Substitutions in a nanobody against a phosphatase-like domain

The target was the beta-lactamase hydrolase-like protein phosphatase-like domain-containing protein from Alphaproteobacteria.

Target sequence: MSDFRFVTESLSVSPQVDPADMARAAAQGFVLVINNRPDGEDPGQPSSASVEAAARAAGMDYLHVPVRGGPTPDQVEIMRAAFEAAGGPVLAFCRSGTRSIVTWSIGQALAGVDRETLVAQGYAAGYDLSGVLPA

Starting nanobody, numbered sequentially along the chain: EVQLLESGGGLVQPGGSLRLSCAASGFDDDYYWPSWVRQAPGKGPEWVSGIEEFFGTTYYADSVKGRFTISRDNSKNTLYLQMNSLRAEDTAVYYCAREKNLRIGSTFDYRGQGTLVTVSS

The two are predicted to dock like this:
């Protein structure tokens, strides 16, 4: 069973993926992979370049938006624009999926999606967003 | 790997003030809001305060609201806790900490040695 965690029809999030997971992601219908993890965080971590090569070989687009701690406003906008342009479901990952779903959720909140909806979507995916989004 | 170093503790009289500092070095990729946690003798750890980084929202335990203020200096990668109107019940070892991640069921991660605050006459 894959650890691609459903958030919405447009987004699933995941802990760190391996290049070998990219064929499976493509088979599930993902069209874009977003990597929110800086290279070199842990020993043995796959490089962004290796994941990108595998994603493109599987027929998906790839974007590296490395988030350190929390996202910047520019990164939130880059992610928002990428979701809007993707034309299909997106798989986003970092070490645990936290930075990916946090960045997405901030963009959704800034676009006017109510907090309760986002917290519920996060919870269903296994993440607690209640402290991220202001009341 | 992130290293956290707390400082600023000491002996203070009731009603006094102290300012704690937490210097972070290295990089932390899975945690996004720094926090203060304290542990009094014979008790479990108690979350005290935290900052959510994007919106800048500060959070406080009820036991310290109005007396403690969390802040940070991004240029120095330093977290502060200003503690005013100190009481004997504030006596504890204070740690800066980061949440491991937001996965449901996660626990505290990344804390230093702590700094002792003793509030006594």
């Amino acid at each position: 069973m894959s650890d691609f965690r459903f958030v919405t029809e447009s987004l699933s999030v995941s802990p760190q993926v391996d290049p070998a997971d990219m064929a499976r992601a493509a088979a599930q219908g993902f069209v874009l992979v977003i990597n929110n993890r800086p290279d070199g965080e842990d020993p043995g971590q796959p490089s962004s370049a290796s994941v990108e090569a595998a994603a493109r070989a599987a027929g998906m687009d790839y974007l590296h938006v490395p988030v350190r701690g929390g996202p910047t406003p520019d990164q939130v906008e880059i992610m928002r624009a990428a979701f809007e342009a993707a034309g299909g479901p997106v798989l986003a990952f970092c070490r645990s999926g936290t930075r990916s779903i946090v960045t997405w959720s901030i963009g959704q909140a800034l676009a006017g999606v109510d907090r309760e909806t986002l917290v519920a979507q996060g919870y269903a995916a296994g993440y607690d967003l209640s402290g991220v989004l202001p009341a | 790997e992130v290293q956290l170093l707390e400082s600023g503790g000491g002996l203070v009289q009731p009603g006094g003030s102290l300012r704690l500092s937490c210097a972070a070095s290295g990089f932390d990729d899975d945690y996004y809001w720094p926090s203060w946690v304290r542990q009094a003798p014979g008790k479990g750890p108690e979350w005290v305060s935290g900052i959510e980084e994007f919106f800048g929202t500060t959070y406080y335990a009820d036991s310290v609201k109005g007396r403690f203020t969390i802040s940070r200096d991004n240029s120095k990668n330093t977290l502060y806790l200003q503690m005013n109107s100190l009481r004997a019940e504030d006596t504890a070892v204070y740690y800066c900490a980061r949440e491991k991640n937001l996965r449901i069921g996660s626990t505290f991660d990344y804390r230093g040695q702590g700094t002792l605050v003793t509030v006594s006459s």

All structures and effects on binding described here were computed predictions, not laboratory measurements.

In the first step, proline in place of both Asp29 and Ile104 was predicted to make the starting nanobody a poorer binder. Asp29 in CDR1 had made no steady contact, while Ile104 in CDR3 had rested against target Tyr123, Gly126, Tyr127 and Asp128, with a backbone hydrogen bond to Gly126. Proline restricts the backbone and lacks an amide hydrogen, but the variant could not be placed reliably, and neither substitution could be singled out.

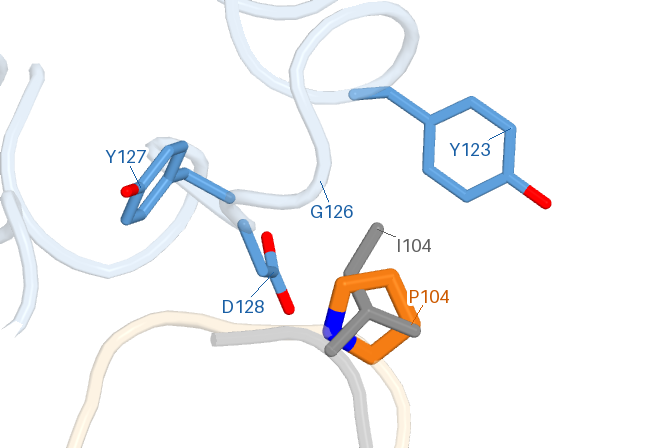
Proline (orange) in place of binder Ile104 (gray), with target Tyr123, Gly126, Tyr127 and Asp128 in blue. The close-ups each come from a single predicted structure, whose polar contacts are dashed; a bond that most other predictions lack is treated as absent in the text.

Introduced into the parent sequence, still the starting design, valine in place of each of Phe55, Arg103 and Ile104 produced a large loss in predicted binding. Phe55 in CDR2 had covered target Ile106 and Pro134, and binder Arg103 had lain against target Ser96 and Tyr127, near the like charge of target Arg5. Valine is shorter than all three residues and may have fallen short of their partners, although no dependable structure emerged to show this.

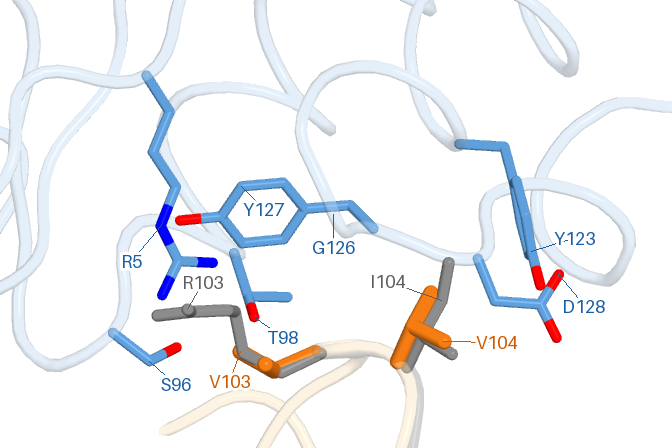
Valine in place of binder Arg103 and Ile104, with target Arg5, Ser96, Tyr123 and Tyr127.

Serine in place of Asp28, valine in place of Phe54 and glutamine in place of Ile104 were predicted to reduce the parent's affinity sharply. Asp28 had only grazed target Arg68, but Phe54 in CDR2 had occupied a hydrophobic patch formed by target Pro71, Pro73, Val76, Ile106 and Leu110. The variant's position was uncertain. Less coverage of that patch, or a polar side chain at binder position 104, could have contributed.

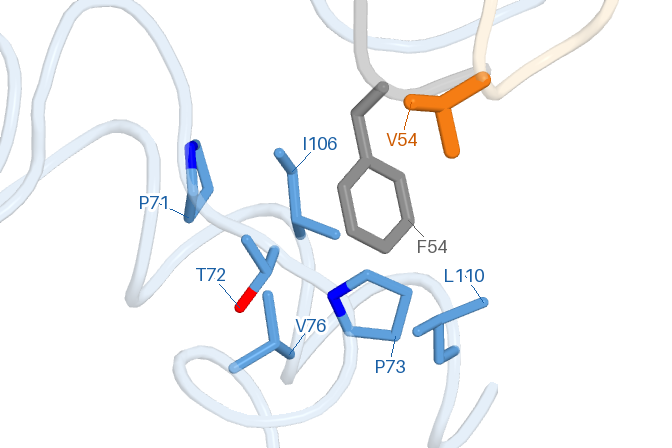
Valine in place of binder Phe54, overlaid on the parent's pose, with target Pro71, Pro73, Val76, Ile106 and Leu110.

Against the parent sequence, tyrosine in place of Phe27, leucine in place of Phe55 and lysine in place of Leu102 were predicted to leave a much poorer binder. Phe27 in CDR1 had had no regular partner, whereas Leu102 in CDR3 had leaned on target Thr98 and formed backbone hydrogen bonds with it and with target Asp128. No trustworthy complex was obtained, so the cost of burying a charge at 102 or losing the ring at 55 remained a conjecture.

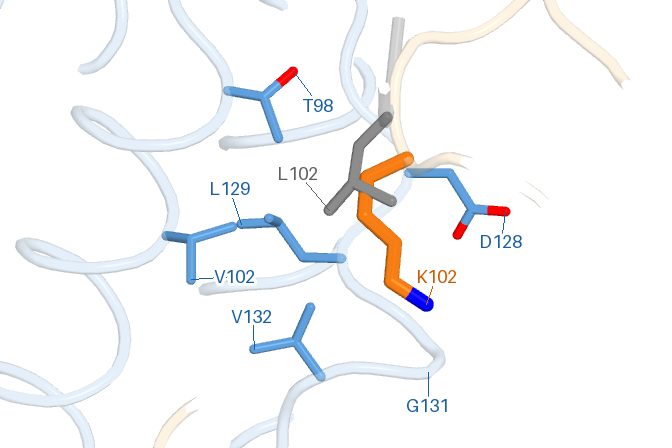
Lysine in place of binder Leu102, with target Thr98, Val102, Asp128, Leu129 and Val132.

Leucine in place of Tyr32, tryptophan in place of Phe54 and phenylalanine in place of Asn101, introduced into the parent sequence, produced a steep loss in computed binding. Tyr32 in CDR1 had touched target Gly69, and Asn101 in CDR3 had brushed target Ser96 and Thr98. Tryptophan may have been too bulky for the hydrophobic patch, and phenylalanine ill suited to those hydroxyl-bearing neighbours, but there was no convincing complex in which to check either idea.

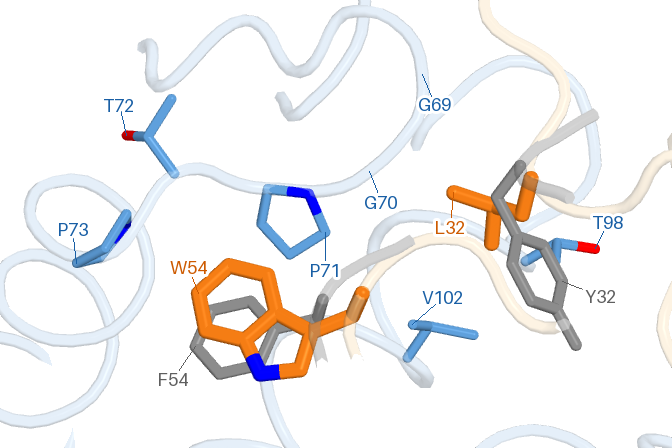
Tryptophan in place of binder Phe54 and leucine in place of binder Tyr32, with target Gly69, Pro71, Pro73 and Thr98.

Isoleucine in place of Trp33, tyrosine in place of Phe54 and aspartate in place of Asn101 were predicted to enhance the parent's affinity greatly. Ile33 in CDR1 kept the contact with target Gly131, and Tyr54 covered the same patch as phenylalanine had. Asp101 settled against target Ser96, whose hydroxyl is a natural partner for a carboxylate. CDR1 also engaged target Gly69 through a backbone hydrogen bond from binder Asp29 and a contact from binder Tyr31, although binder Asp30 came near the like charge of target Glu41. A better seating of the loops may explain the gain, which could not be assigned to one substitution. All three entered the parent sequence.

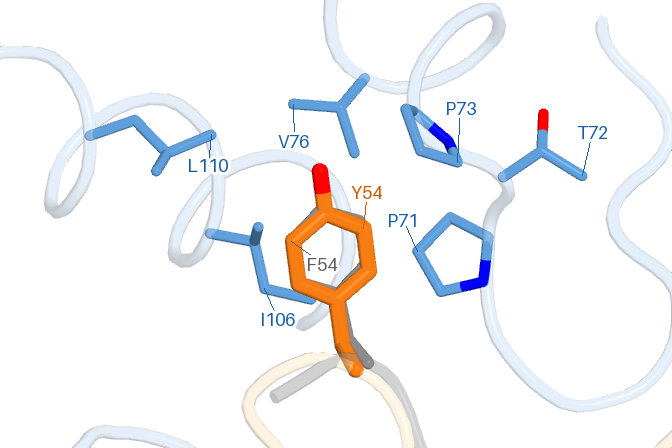
Tyrosine in place of binder Phe54, with target Pro71, Pro73, Val76, Ile106 and Leu110.

Against this new parent sequence, isoleucine in place of Phe55 and glutamate in place of Asp101 were predicted to leave a far poorer binder, with no well-defined position on the target. A branched side chain may not cover target Ile106 and Pro134 as the flat ring had, and glutamate may have carried its charge too far to suit target Ser96.

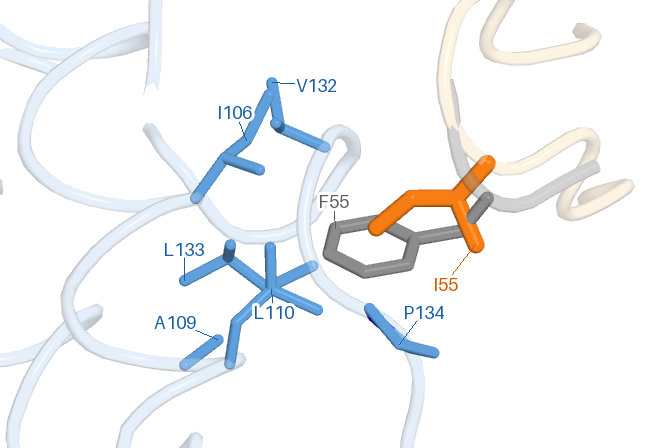
Isoleucine in place of binder Phe55, with target Ile106, Leu110, Leu133 and Pro134.

Introduced into the parent sequence, serine in place of Glu52 and proline in place of Ile104 produced a gain in predicted binding. Ser52 in CDR2 still touched target Val132, and a small neutral residue plausibly suited that nonpolar neighbour better than a charged one. Pro104 stayed against target Tyr123, Gly126 and Tyr127, but gave up target Asp128 and the backbone hydrogen bond. Elsewhere, binder Phe55 reached target Leu133 and binder Tyr59 bonded to target Arg115, while binder Tyr31 and Arg103 left target Gly69 and Tyr127, respectively. The same proline had been part of a poorer variant in the first step, which shows how little a combined result says about one member. Both substitutions were carried forward.

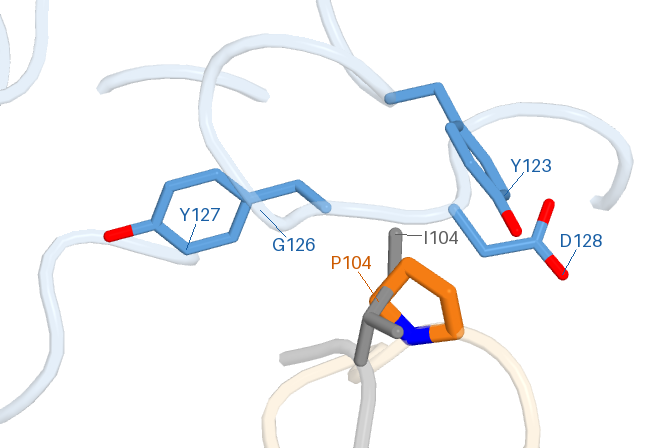
Proline in place of binder Ile104, with target Tyr123, Gly126, Tyr127 and Asp128.

Tryptophan in place of Phe55 and serine in place of Leu102, compared with the updated parent sequence, were predicted to reduce affinity severely. Phe55 had sat among target Ile106, Leu110, Leu133 and Pro134, where a double ring may not fit. Serine would offer target Thr98 much less nonpolar surface than leucine had. The variant's placement was too doubtful to separate these possibilities.

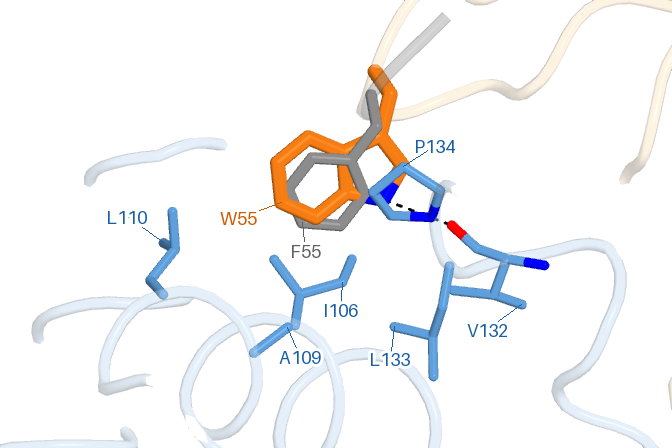
Tryptophan in place of binder Phe55, with target Ile106, Leu110, Leu133 and Pro134.

Glycine in place of Asp29 and phenylalanine in place of Tyr54 were predicted to leave a poorer binder than the parent sequence. By now Asp29 lay against target Arg68 and formed a salt bridge with it, despite the nearby negative charge of target Glu41. Glycine kept the backbone hydrogen bonds to target Gly69 and Arg99 but lost that bridge. Phe54 touched the same residues as tyrosine, and binder Phe27 and Tyr31 picked up contacts around target Gly69. The missing salt bridge was thus the most visible explanation, though not an isolated one.

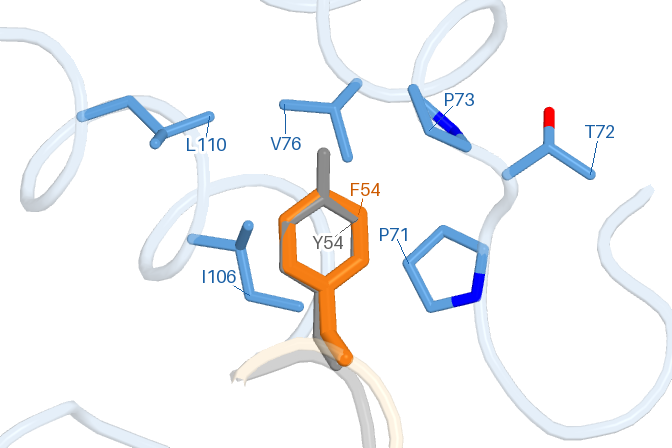
Phenylalanine in place of binder Tyr54, with target Pro73, Val76, Ile106 and Leu110.

Introduced into the parent sequence, proline in place of Asp29, serine in place of Thr57 and isoleucine in place of Pro104 produced a large loss in modelled binding. Thr57 in CDR2 had only skimmed target Leu133, Pro134 and Ala135, and the isoleucine restored the original residue beside target Tyr123 and Tyr127. Proline could not supply the salt bridge to target Arg68, but without a reliable structure its share of the loss was unknown.

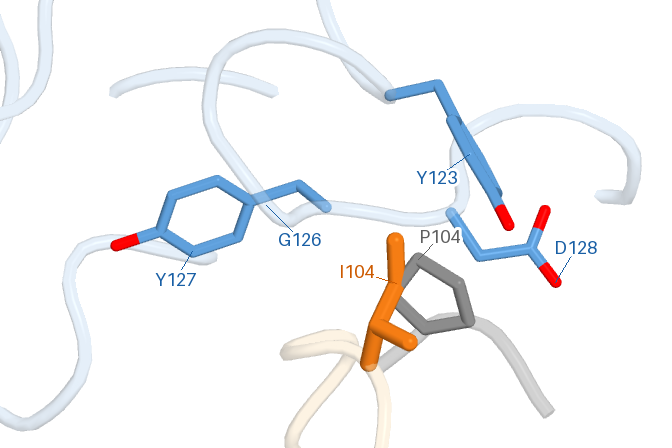
Isoleucine in place of binder Pro104, with target Tyr123, Gly126, Tyr127 and Asp128.

Proline in place of Asp29, phenylalanine in place of Tyr31 and isoleucine in place of Tyr32, all in CDR1, were predicted to reduce the parent's affinity greatly. Tyr31 had nestled among target Gly70, Thr98, Val102 and Val132, while binder Tyr32 no longer had a consistent partner. No clear binding mode appeared. Besides removing the charge at 29, the substitutions may have altered the shape of the loop.

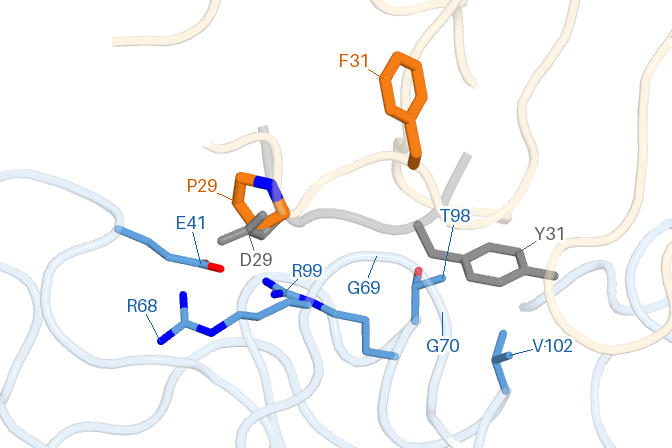
Proline in place of binder Asp29 and phenylalanine in place of binder Tyr31, with target Arg68, Gly70, Thr98 and Val102.

Against the parent sequence, proline in place of Asp29 and asparagine in place of both Ser52 and Thr57 were predicted to leave a much poorer binder, again of uncertain placement. The lost charge opposite target Arg68 probably mattered, and asparagine at binder position 52 may have brought too large a polar group against target Val132. Thr57 had had only light contacts to lose.

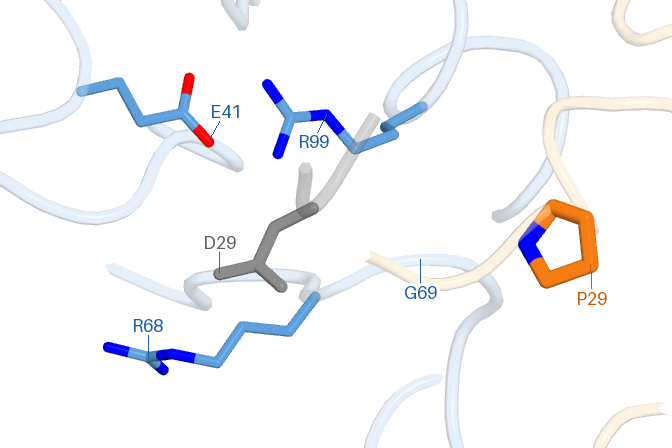
Proline in place of binder Asp29, overlaid on the parent's pose, with target Glu41, Arg68, Gly69 and Arg99.

Proline in place of Asp29 and phenylalanine in place of Tyr54, introduced into the parent sequence, produced a heavy loss in predicted binding. Phe54 kept the hydrophobic patch and added target Thr72, but binder Pro29 made no lasting contact, losing the backbone hydrogen bonds as well as the salt bridge. This variant differed from the earlier glycine variant only at position 29, so proline appeared the more costly of the two, perhaps because its rigid backbone could not hold those bonds in this setting.

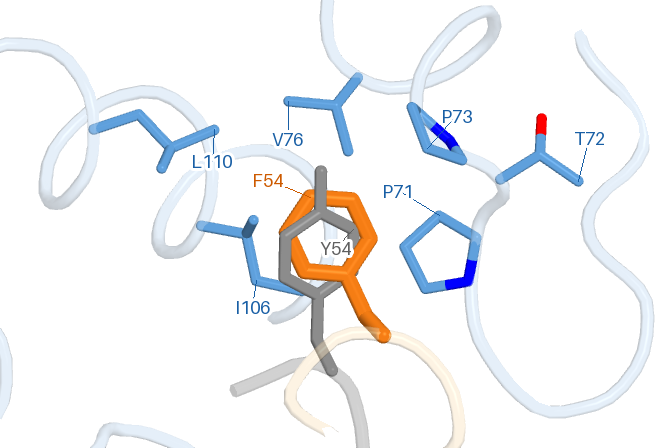
Phenylalanine in place of binder Tyr54, with target Thr72, Pro73, Val76, Ile106 and Leu110.

Proline in place of Asp29, asparagine in place of Asp101 and glycine in place of Thr107 were predicted to reduce the parent's affinity sharply. Here Pro29 kept the backbone bonds and touched target Glu41, but the salt bridge was gone. Asn101 retained a backbone bond to target Thr98 and lost the hydrogen bond to target Ser96, consistent with an amide being a weaker acceptor than a carboxylate. Position 107 in CDR3 had no steady partner before or after. Binder Pro104 also slipped off target Gly126 and Tyr127, and new contacts from binder Phe27 and Arg103 apparently did not compensate.

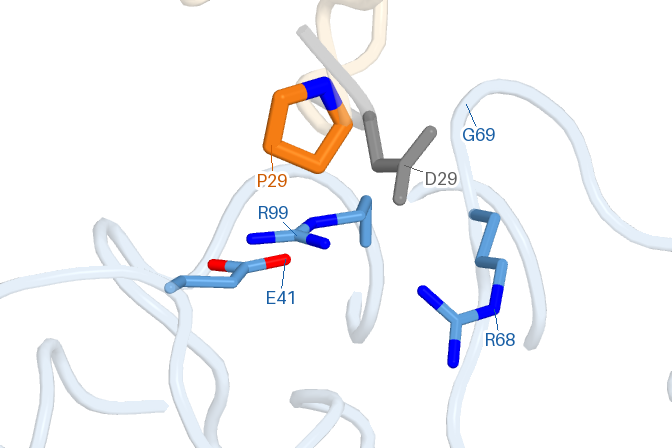
Proline in place of binder Asp29, with target Glu41, Arg68, Gly69 and Arg99.

Against the parent sequence, leucine in place of Tyr59 and histidine in place of Pro104 were predicted to leave a poorer binder. Tyr59 in CDR2 had formed hydrogen bonds with target Arg115 and the backbone of target Ser130 and Leu133, whereas leucine, lacking a hydroxyl, merely rested on target Gly131 and Ala135. His104 gained bonds to the backbone of target Tyr123 and Gly126, and binder Ser52 and Leu102 gained bonds too, but binder Asp101 lost its hold on target Ser96 and Thr98. The bonds lost seem to have been worth more than those gained.

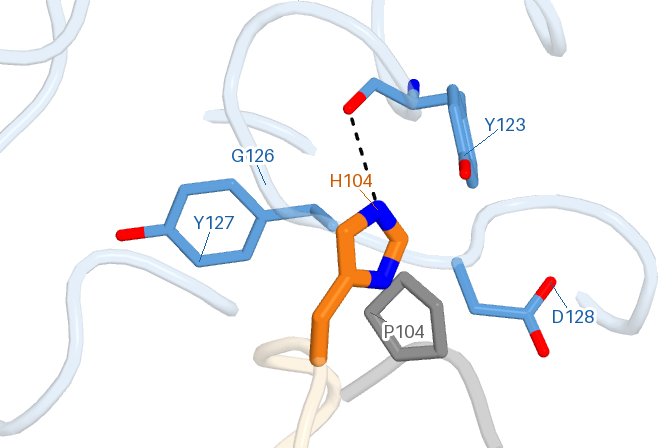
Histidine in place of binder Pro104, with target Tyr123, Gly126, Tyr127 and Asp128.

Introduced into the parent sequence, proline in place of Asp29 and asparagine in place of Thr57 produced a loss in computed binding. Asn57 turned a glancing contact into a hydrogen bond with the backbone of target Leu133 and pressed against target Pro134. Binder Pro29 again kept its backbone bonds without the salt bridge, and binder Pro104 left target Gly126 and Tyr127, which together may have outweighed that gain. The loss was milder than when asparagine had also replaced Ser52, suggesting that serine was the better residue there.

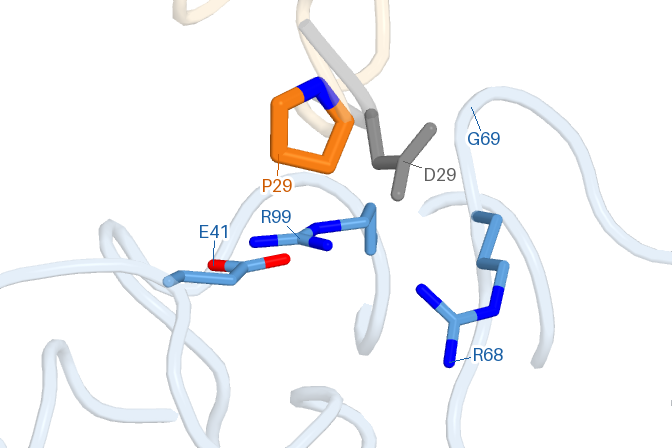
Proline in place of binder Asp29, with target Glu41, Arg68, Gly69 and Arg99.

Histidine in place of Tyr54 and glutamate in place of Asp101, compared with the parent sequence, were predicted to reduce affinity greatly. A smaller, more polar ring may have matched target Pro73, Val76, Ile106 and Leu110 poorly, and the longer acid may have disturbed the bonds to target Ser96 and Thr98. The modelled complex was too uncertain to confirm either.

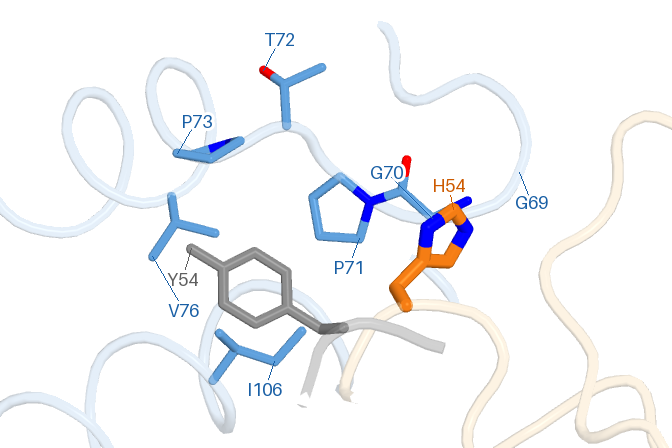
Histidine in place of binder Tyr54, overlaid on the parent's pose, with target Pro71, Pro73, Val76 and Ile106.

The best design overall carried isoleucine in place of Trp33, serine in place of Glu52, tyrosine in place of Phe54, aspartate in place of Asn101 and proline in place of Ile104. It was predicted to bind far better than the starting nanobody, and its interface was modelled with confidence.

Final sequence: EVQLLESGGGLVQPGGSLRLSCAASGFDDDYYIPSWVRQAPGKGPEWVSGISEYFGTTYYADSVKGRFTISRDNSKNTLYLQMNSLRAEDTAVYYCAREKDLRPGSTFDYRGQGTLVTVSS

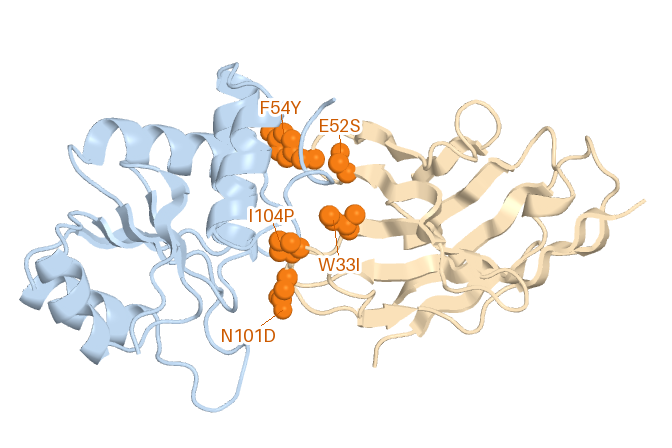
The whole final complex, with the target in pale blue, the binder in pale orange and the side chains that differ from the start as orange spheres.

The predictions favored a binder that covered the target's hydrophobic surface around Ile106 and Leu110 with six-membered aromatic rings, Tyr54 and Phe55, and anchored it with the hydrogen bonds of Tyr59. They also favored an acidic CDR1, with binder Asp29 paired to target Arg68; in the final complex, binder Asp28 and Asp30 bridged to target Arg95, and Asp30 to target Arg99 as well. A small neutral residue suited binder position 52 beside target Val132, while binder Tyr31 and Ile33 supplied further packing. In CDR3 the preferred arrangement was a short acid at 101 for target Ser96, leucine at 102 against target Thr98, and proline at 104 against target Tyr123 and Tyr127.

The predictions disfavored binders carrying proline or glycine at 29, asparagine at 52, valine, histidine or tryptophan at 54, aliphatic residues or tryptophan at 55, leucine at 59, glutamate at 101, or polar residues at 102. Because every step combined substitutions, most of these preferences were inferred from groups of changes and were not established for single residues.